# Sequence variants of a nanobody against a bacterial CYTH domain-containing protein

The target is the CYTH domain-containing protein from a Phycisphaerales bacterium, possibly one domain of a longer chain.

Target sequence: MQNIEFKAELRDLPAARQQCQTLGAVEAGRFEQVDTYFRLTDGRLKRRESTGEPTQWIFYHRPDRARPRMSNFSILSDEEARRRWGTHSLTEWLRVTKTRELWMLDSVRIHLDLVNRLGTFIEFEAPVSKTRSVERCHEEIAVLRKTFMPILGEPVSASYSDLMALDPASST

Starting nanobody, the first parent sequence, numbered sequentially from its first residue: QVQLVETGGGLVQPGGSLRLSCTASGFTFSSSLMTWYRQAPGKQRELVAVIQGDDSYTNYTDSVRGRFTISRDNTKNMVYLQMNSLKPEDTAVYYCNVYPSDSWGQGTQVTVSS

The two are predicted to dock like this:
Amino acid sequence: MQNIEFKAELRDLPAARQQCQTLGAVEAGRFEQVDTYFRLTDGRLKRRESTGEPTQWIFYHRPDRARPRMSNFSILSDEEARRRWGTHSLTEWLRVTKTRELWMLDSVRIHLDLVNRLGTFIEFEAPVSKTRSVERCHEEIAVLRKTFMPILGEPVSASYSDLMALDPASST
Amino acid sequence: QVQLVETGGGLVQPGGSLRLSCTASGFTFSSSLMTWYRQAPGKQRELVAVIQGDDSYTNYTDSVRGRFTISRDNTKNMVYLQMNSLKPEDTAVYYCNVYPSDSWGQGTQVTVSS
Repeated sequence: MQNIEFKAELRDLPAARQQCQTLGAVEAGRFEQVDTYFRLTDGRLKRRESTGEPTQWIFYHRPDRARPRMSNFSILSDEEARRRWGTHSLTEWLRVTKTRELWMLDSVRIHLDLVNRLGTFIEFEAPVSKTRSVERCHEEIAVLRKTFMPILGEPVSASYSDLMALDPASST
Repeated sequence: QVQLVETGGGLVQPGGSLRLSCTASGFTFSSSLMTWYRQAPGKQRELVAVIQGDDSYTNYTDSVRGRFTISRDNTKNMVYLQMNSLKPEDTAVYYCNVYPSDSWGQGTQVTVSS
């Protein structure tokens, strides 16, 4: 699966909700998520435990950059992940806990994230498909970036795991 | 692999009702966020309704709120869309989906015409 993705710090969470409503986005839910990250030699692997959703294993490759970027990912069940990596070959690195608000504007996901110890973030994810070219997805993200610009903070190139690893208090 | 099959479309008069069905396979259905979309000729596909896996949360786009009801049967791996008080502007091909699947069914045509 492929997404075009963008992440930034979010200055004003209530204003972001109002902007989502103004755009006609549909709130799809709020989730408490625990992402457990594992060390791999190639790619990134996390296990996501999310309220109201099955446990998912997410295997992905994504360049670390602030501009919108391609994410290539696979979602695996517990059985599929166990088959691929086994029970003893994975080393847990760290955990990230967050509250995620999911808003959907057509196929585009808008995530309003409150990440424990890191603060508030916004993500746009535009899925690439047969009817949704890479160029179209970039254009959709560009429109959203412009629309949300007054309440965006710094663009974020790193994953939440990388940001958490830089926090001295998170090593416990 | 995710597979989705939509049924229940048809031709109805304004003010009529239809019930759409979606049969799902290739994923753990009972905890998955299920959605209905529609696409009218010459328009972009739009989200219509969402339902969480435990059916504790549903939501709708404003144009269908109060007229459409999304529901699910986790024992049959099915999601439904009950459409009441249908209007000509509801004419579209209707699709179900599961986030974050990139797989789509053929959809089911709904036509509201006098």

Every structure and binding effect reported here was inferred by computation; none was observed in an experiment.

## 1. Y57I and S101R

This variant combined Y57I in CDR2 with S101R in CDR3, and its predicted binding was improved. Y57 had packed against E27, A28 and G29 of the target and hydrogen-bonded to the backbone of E27; I57 made no steady contact. S101 had touched nothing steadily, whereas R101 lay against target I75, perhaps through the long carbon chain of arginine. Elsewhere, T28 gained packing on P54, Y99 a hydrogen bond to H111, and L47 a backbone hydrogen bond to D106. The separate effects of the two swaps could not be told apart. Both were carried forward.

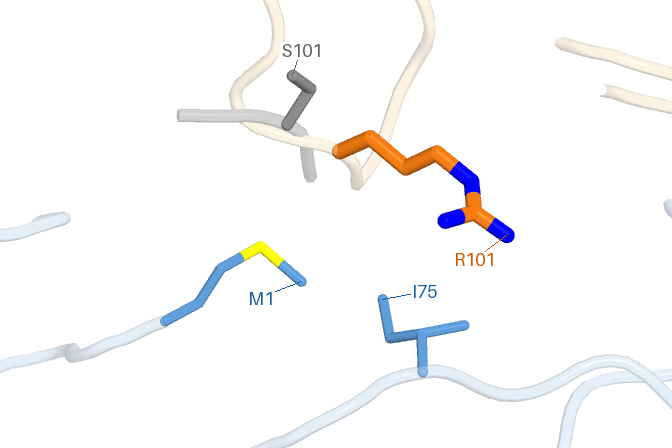
The S101R swap near target residues M1 and I75, with the old side chain in gray, the new one in orange and the target's residues in blue. In every panel, a dashed line is a polar contact in that particular model; some don't hold up in repeat predictions, and the text doesn't count them.

## 2. D54T and N59H

Two CDR2 swaps, D54T and N59H, were made together, and predicted binding was much weaker. The contacts do not explain this. D54 had packed on G52 of the target, and T54 hydrogen-bonded to that residue's backbone. N59 had packed on V26 and hydrogen-bonded to the backbone of E27; H59 kept both interactions and also reached A28. Q52 even gained a hydrogen bond to the backbone of A28. The parent sequence was kept.

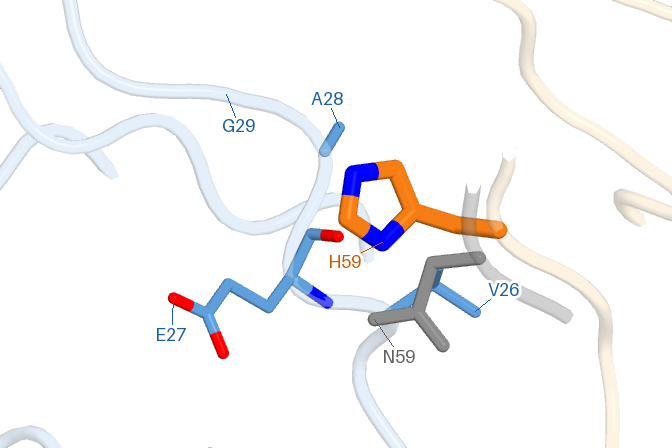
The N59H swap beside target residues V26, E27, A28 and G29.

## 3. G53P and D54L

With G53P and D54L introduced side by side in CDR2, the variant came out behind in the prediction. Locally, little changed: P53 grazed target G52 much as glycine had, and L54 still packed on G52. The differences lay further off. T28 lost its packing on P54, S31 its packing on E53, and Y99 its hydrogen bond to H111, while D102 gained one to S129. Those losses may account for the result. Neither swap was retained.

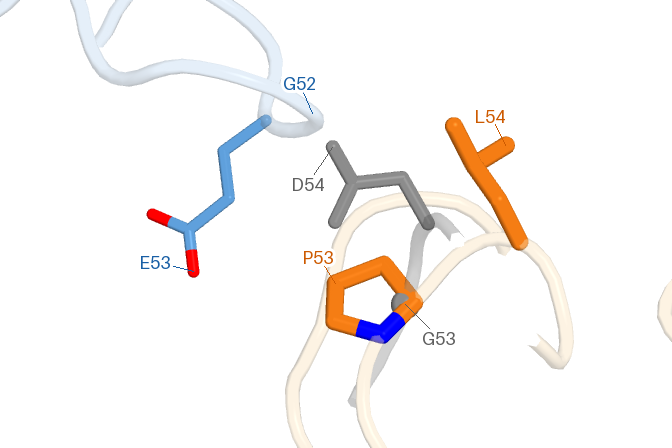
The D54L and G53P swaps near target residues G52 and E53, with the old binder laid onto the new pose.

## 4. S31H, Q52N, D54I and N59R

This variant carried S31H in CDR1 and Q52N, D54I and N59R in CDR2; the predicted effect was strongly negative. H31 packed on target G52 instead of E53, and I54 covered T51 as well as G52. Q52 had hydrogen-bonded to the backbone of R30, but N52 only grazed A28. R59 still packed on V26, yet the hydrogen bond to the backbone of E27 was gone. Asparagine is shorter than glutamine, so N52 may simply have fallen short, though four swaps at once leave the cause open. The parent sequence stood.

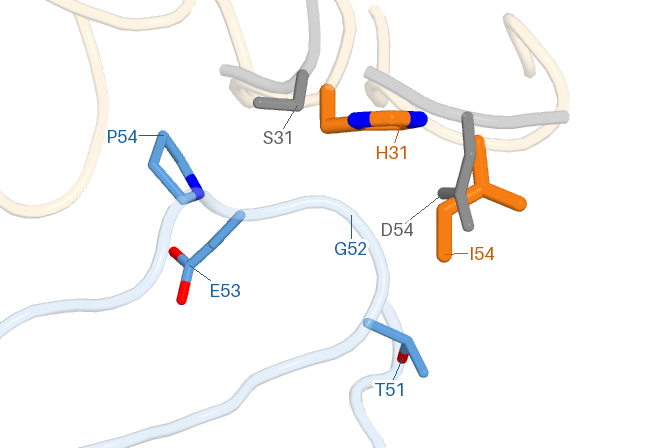
The S31H and D54I swaps around target residues T51, G52, E53 and P54.

## 5. L33V, Y99W, P100V and D102V

L33V in CDR1 was joined by Y99W, P100V and D102V in CDR3, and predicted affinity was far lower. The model gave no reliable placement for this variant, so its new contacts cannot be read. In the parent sequence, Y99 packed on L102 and R109 of the target and hydrogen-bonded to H111, P100 packed on I75, and L33 and D102 made only light contacts. Valine is smaller than leucine and may have filled less space at position 33, but no single swap can be blamed. The parent sequence was unchanged.

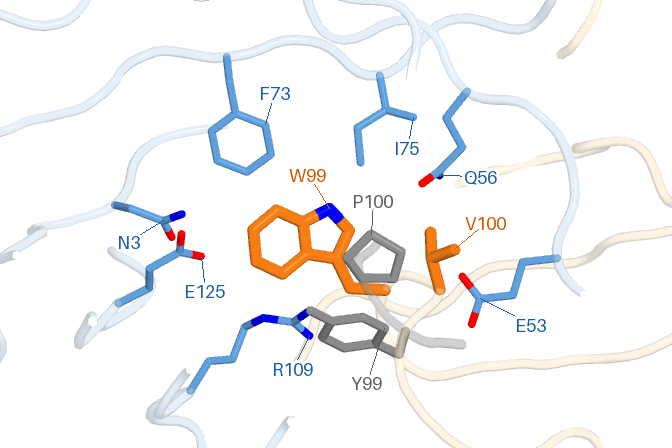
The Y99W and P100V swaps, with target residues including Q56, I75 and R109.

## 6. Q52W, G53R, P100A and R101S

Q52W and G53R in CDR2 were combined with P100A and R101S in CDR3. Predicted binding was greatly reduced, again without a dependable pose. The parent's Q52 had hydrogen-bonded to the backbone of target R30, G53 had lightly touched G52, and both P100 and R101 had packed on I75. Alanine and serine are smaller than the residues they replaced, so the cover over I75 may have thinned. The bundle does not show which swap mattered most, and none was adopted.

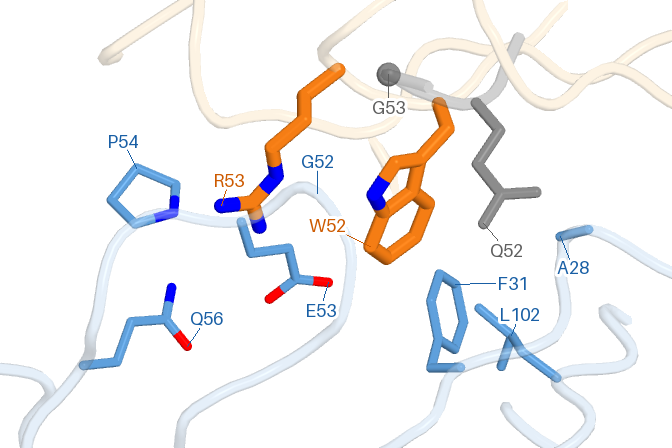
The Q52W and G53R swaps, with target residues including A28, F31, G52 and E53.

## 7. S31G, P100L, R101H and D102N

Here S31G in CDR1 accompanied P100L, R101H and D102N in CDR3, and predicted binding was essentially unchanged. G31 kept only light contact with G52, E53 and P54 of the target, where S31 had packed on E53. L100 covered Q56 as well as I75, H101 stayed on I75, and N102 packed on P127. The backbone of Y99 gained a hydrogen bond to R109, while L47 lost its packing on M104. Gains and losses may have cancelled out. With no advantage predicted, the parent sequence remained.

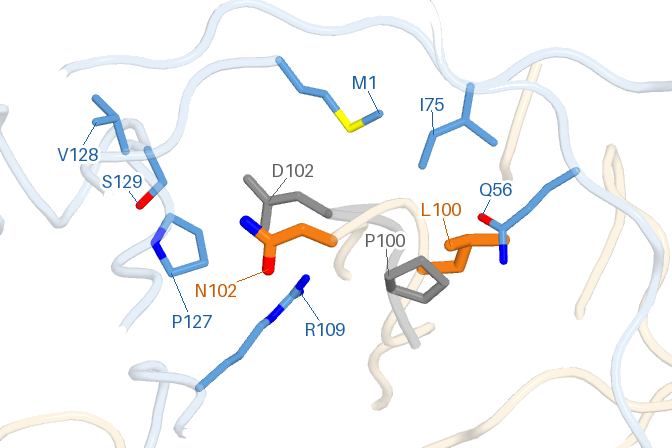
The P100L and D102N swaps, with target residues including Q56, I75, P127 and S129.

## 8. S31L, V50T, N59S and D102E

The next variant held S31L, V50T, N59S and D102E, spread over all three CDRs, and it fell far behind in the prediction. E102 formed a salt bridge with target R109 and packed on P127, but this did not rescue the design. L31 lost the contact with E53, and L47 left M104. T50 still packed on A28. S59 kept the hydrogen bond to the backbone of E27 but not the packing on V26, perhaps because serine is smaller. The whole binder also shifted on the target, which blurs any single cause. All four swaps were dropped.

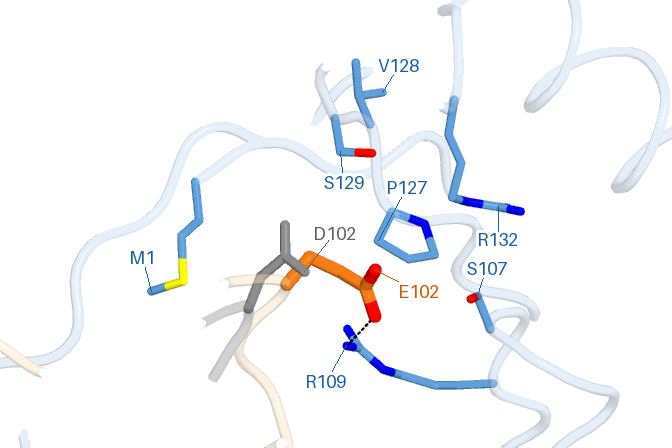
The D102E swap, with target residues including R109, P127 and S129.

## 9. G53Q and R101W

G53Q in CDR2 was paired with R101W in CDR3, and predicted binding was weaker. Q53 gained a hydrogen bond to the backbone of target G52 and packed on E53, while W101 gave up the contact with I75. Q52 hydrogen-bonded to the backbone of A28, and D102 bonded to and packed on S129. Against these gains, T28 lost P54, S31 lost E53 and L47 lost M104. The loss of hydrophobic packing may have outweighed the new polar contacts. The parent sequence was retained.

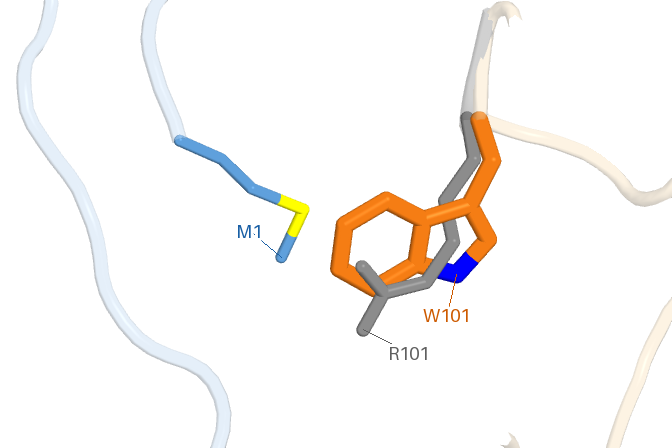
The R101W swap near target residue M1, with the old binder laid onto the new pose.

## 10. S32G, D54Y, Y99R and R101K

This variant brought together S32G, D54Y, Y99R and R101K, and the predicted effect was strongly negative. No trustworthy pose emerged. Previously, S32 had brushed P54 of the target, D54 had packed on G52, and R101 had packed on I75. Y99 had packed on L102 and R109 and hydrogen-bonded to H111. An arginine at 99 would bring positive charge near the target's own R109, a plausible source of repulsion, although the other three swaps could also have contributed. None was carried forward.

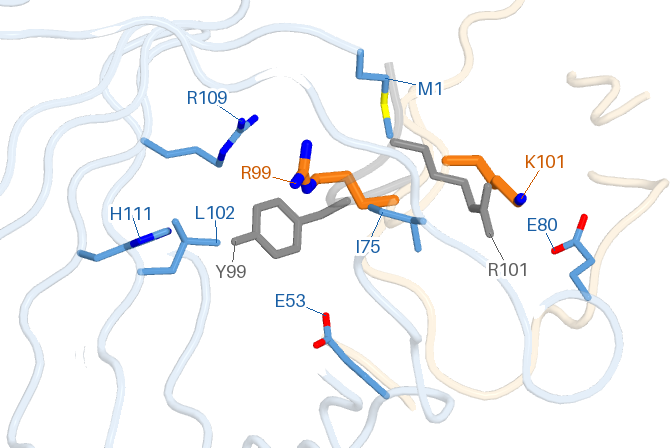
The Y99R and R101K swaps, with target residues including I75, L102, R109 and H111.

## 11. V50R and R101M

V50R in CDR2 and R101M in CDR3 were introduced together, and predicted affinity dropped sharply. The model again offered no settled pose. V50 had packed on the target's small A28, and R101 had packed on I75. Arginine is much larger than valine and charged, so it probably suited the spot against A28 poorly, but the pairing does not isolate its effect. The parent sequence was left as it was.

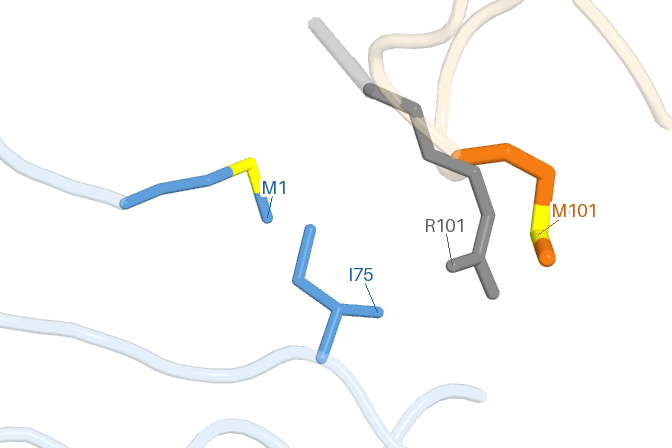
The R101M swap near target residues M1 and I75, with the variant laid onto the earlier design's pose.

## 12. T28V and N59V

T28V in CDR1 and N59V in CDR2 formed the next pair, which came out far behind in the prediction. V28 packed on target P54 just as T28 had. V59 kept the packing on V26 but lost the hydrogen bond to the backbone of E27, since valine's side chain cannot form one. That loss is a likely contributor, even though Q52 gained a hydrogen bond to the backbone of A28. Neither swap was accepted.

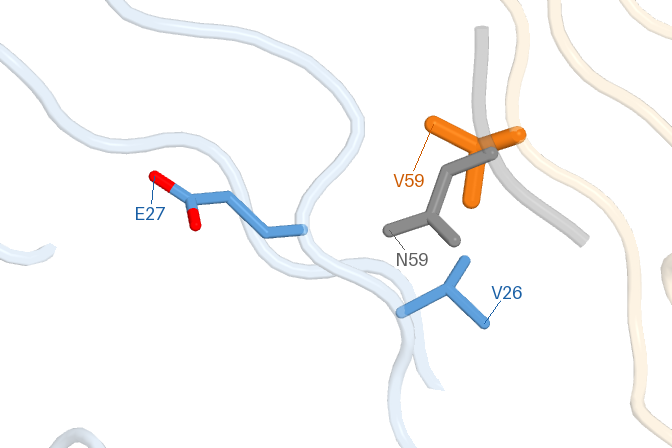
The N59V swap beside target residues V26 and E27.

## 13. S32G

S32G, in CDR1, was tested alone, and predicted binding was improved. The residue itself did little in either form: S32 had brushed P54 of the target, and G32 lightly touched E53 and P54. Around it, the backbone of L33 gained a hydrogen bond to E53, while T28 lost its packing on P54 and S31 its packing on E53. Glycine's lack of a side chain may have let the loop settle differently. G32 joined the parent sequence.

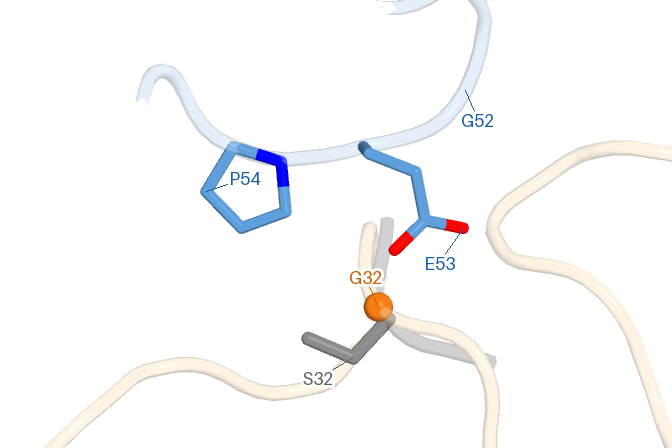
The S32G swap near target residues G52, E53 and P54.

## 14. T28H, I57K, P100I and R101S

T28H, I57K, P100I and R101S were made together, and this variant came out far ahead in the prediction. H28 packed on target S77, where T28 had made no steady contact. I100 packed on P54 and Q56 rather than I75. K57 touched nothing steadily, and S101 only grazed M1. The unaltered F29 gained packing on P54, Q56 and I75, a good match for a hydrophobic aromatic ring and a possible reason for the gain. It came despite the loss of Y99's hydrogen bond to H111 and of Q52's contacts with R30 and F31. The share of each swap is unknown. All four were carried forward, returning position 101 to serine.

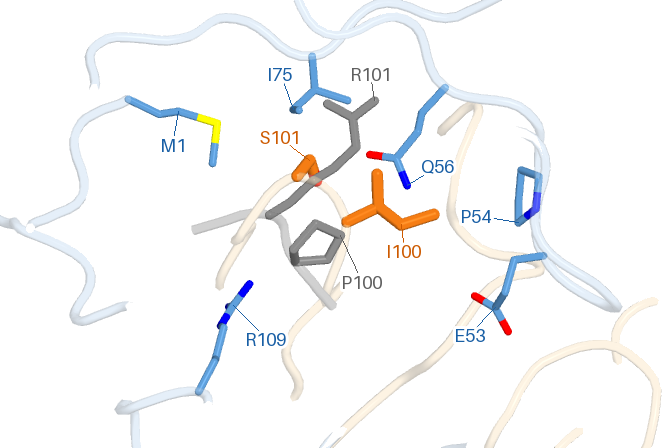
The P100I and R101S swaps, with target residues including M1, P54, Q56 and I75.

## 15. D102T

A single swap in CDR3, D102T, reduced predicted binding. D102 had made light contacts with M1, R109 and P127 of the target; T102 lightly touched M1, P127, V128 and S129. The clearer changes were elsewhere, as F29 lost its packing on P54 and S77, and I100 lost P54. This loosened hydrophobic packing may explain the setback. D102 was kept.

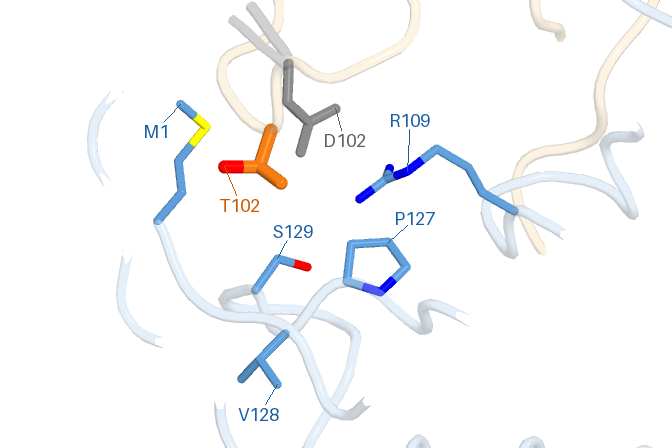
The D102T swap, with target residues including M1, R109, P127 and S129.

## 16. F29Q, S31L, G32W and N59D

Three CDR1 swaps, F29Q, S31L and G32W, were combined with N59D in CDR2, and predicted binding was far weaker. No reliable pose was found. F29 had packed across P54, Q56, I75, L76 and S77 of the target, and N59 had packed on V26 and hydrogen-bonded to the backbone of E27. Polar glutamine was probably a poor substitute for phenylalanine on that largely hydrophobic patch, though the other swaps may have done harm too. The parent sequence stayed in place.

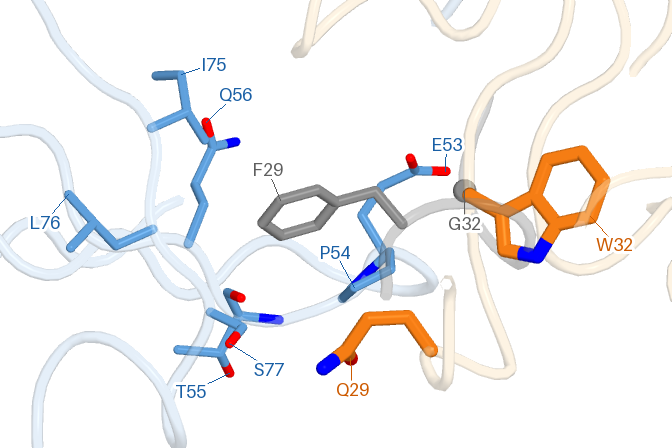
The F29Q and G32W swaps, with target residues including P54, Q56, I75 and L76, and the variant laid onto the earlier design's pose.

## 17. G32S, L33I, G53T and N59S

The last variant contained G32S and L33I in CDR1 with G53T and N59S in CDR2, and its predicted affinity was much lower. I33 packed on target F31, losing both A28 and the backbone hydrogen bond to E53. T53 lost a backbone hydrogen bond to E53 as well. S59 kept its bond to the backbone of E27 but not the packing on V26. H28 left S77, and F29 left P54 and Q56, while S31 gained P54. Together these losses plausibly explain the drop, without singling out one swap. The parent sequence was therefore final.

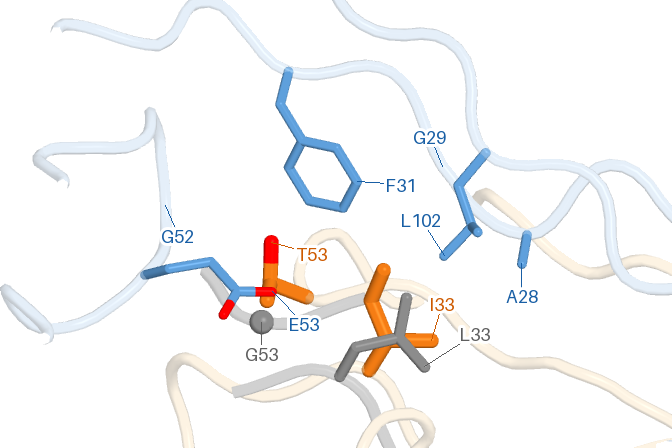
The L33I and G53T swaps, with target residues including A28, F31, G52 and E53.

## Final design

The best design overall was the variant from section 14, with predicted binding far stronger than that of the starting nanobody. It differs from the start by T28H, S32G, Y57K and P100I.

Final sequence: QVQLVETGGGLVQPGGSLRLSCTASGFHFSSGLMTWYRQAPGKQRELVAVIQGDDSKTNYTDSVRGRFTISRDNTKNMVYLQMNSLKPEDTAVYYCNVYISDSWGQGTQVTVSS

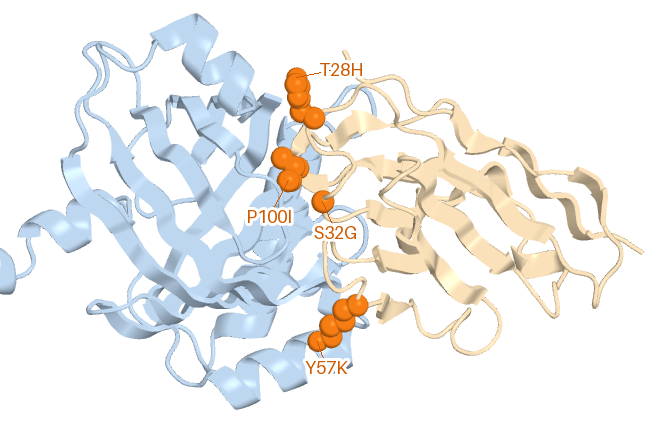
The whole final complex, with the target in pale blue, the binder in pale orange and the side chains that differ from the start as orange spheres.

## What this target wants from a binder

The predictions favor a hydrophobic CDR1 and CDR3 over the target's P54, Q56 and I75. F29 and I100 fill this role in the final design, with H28 beside them on S77. Glycine at 32 is the best-supported choice, having helped when tested alone.

In CDR2, N59 pairs packing on V26 with a hydrogen bond to the backbone of E27. Every replacement tried there fell far behind, always alongside other swaps, and histidine did so despite keeping both contacts. V50 and L33 suit the small A28, and variants altering either one fared badly. D54 and G53, next to G52 and E53, are also best left alone on this evidence. Y99 offers an aromatic ring to L102, M104 and R109; arginine there is a doubtful choice.

D102 is worth keeping over threonine, although asparagine was tolerated within one bundle. Positions 57 and 101 seem less demanding: K57 makes no steady contact in the best design, and position 101 improved in company first as arginine, then as serine. The framework residues Y37, Q44 and L47, which meet D106, R136 and the V26–M104 surface, were never varied, so their importance is inferred from contacts alone.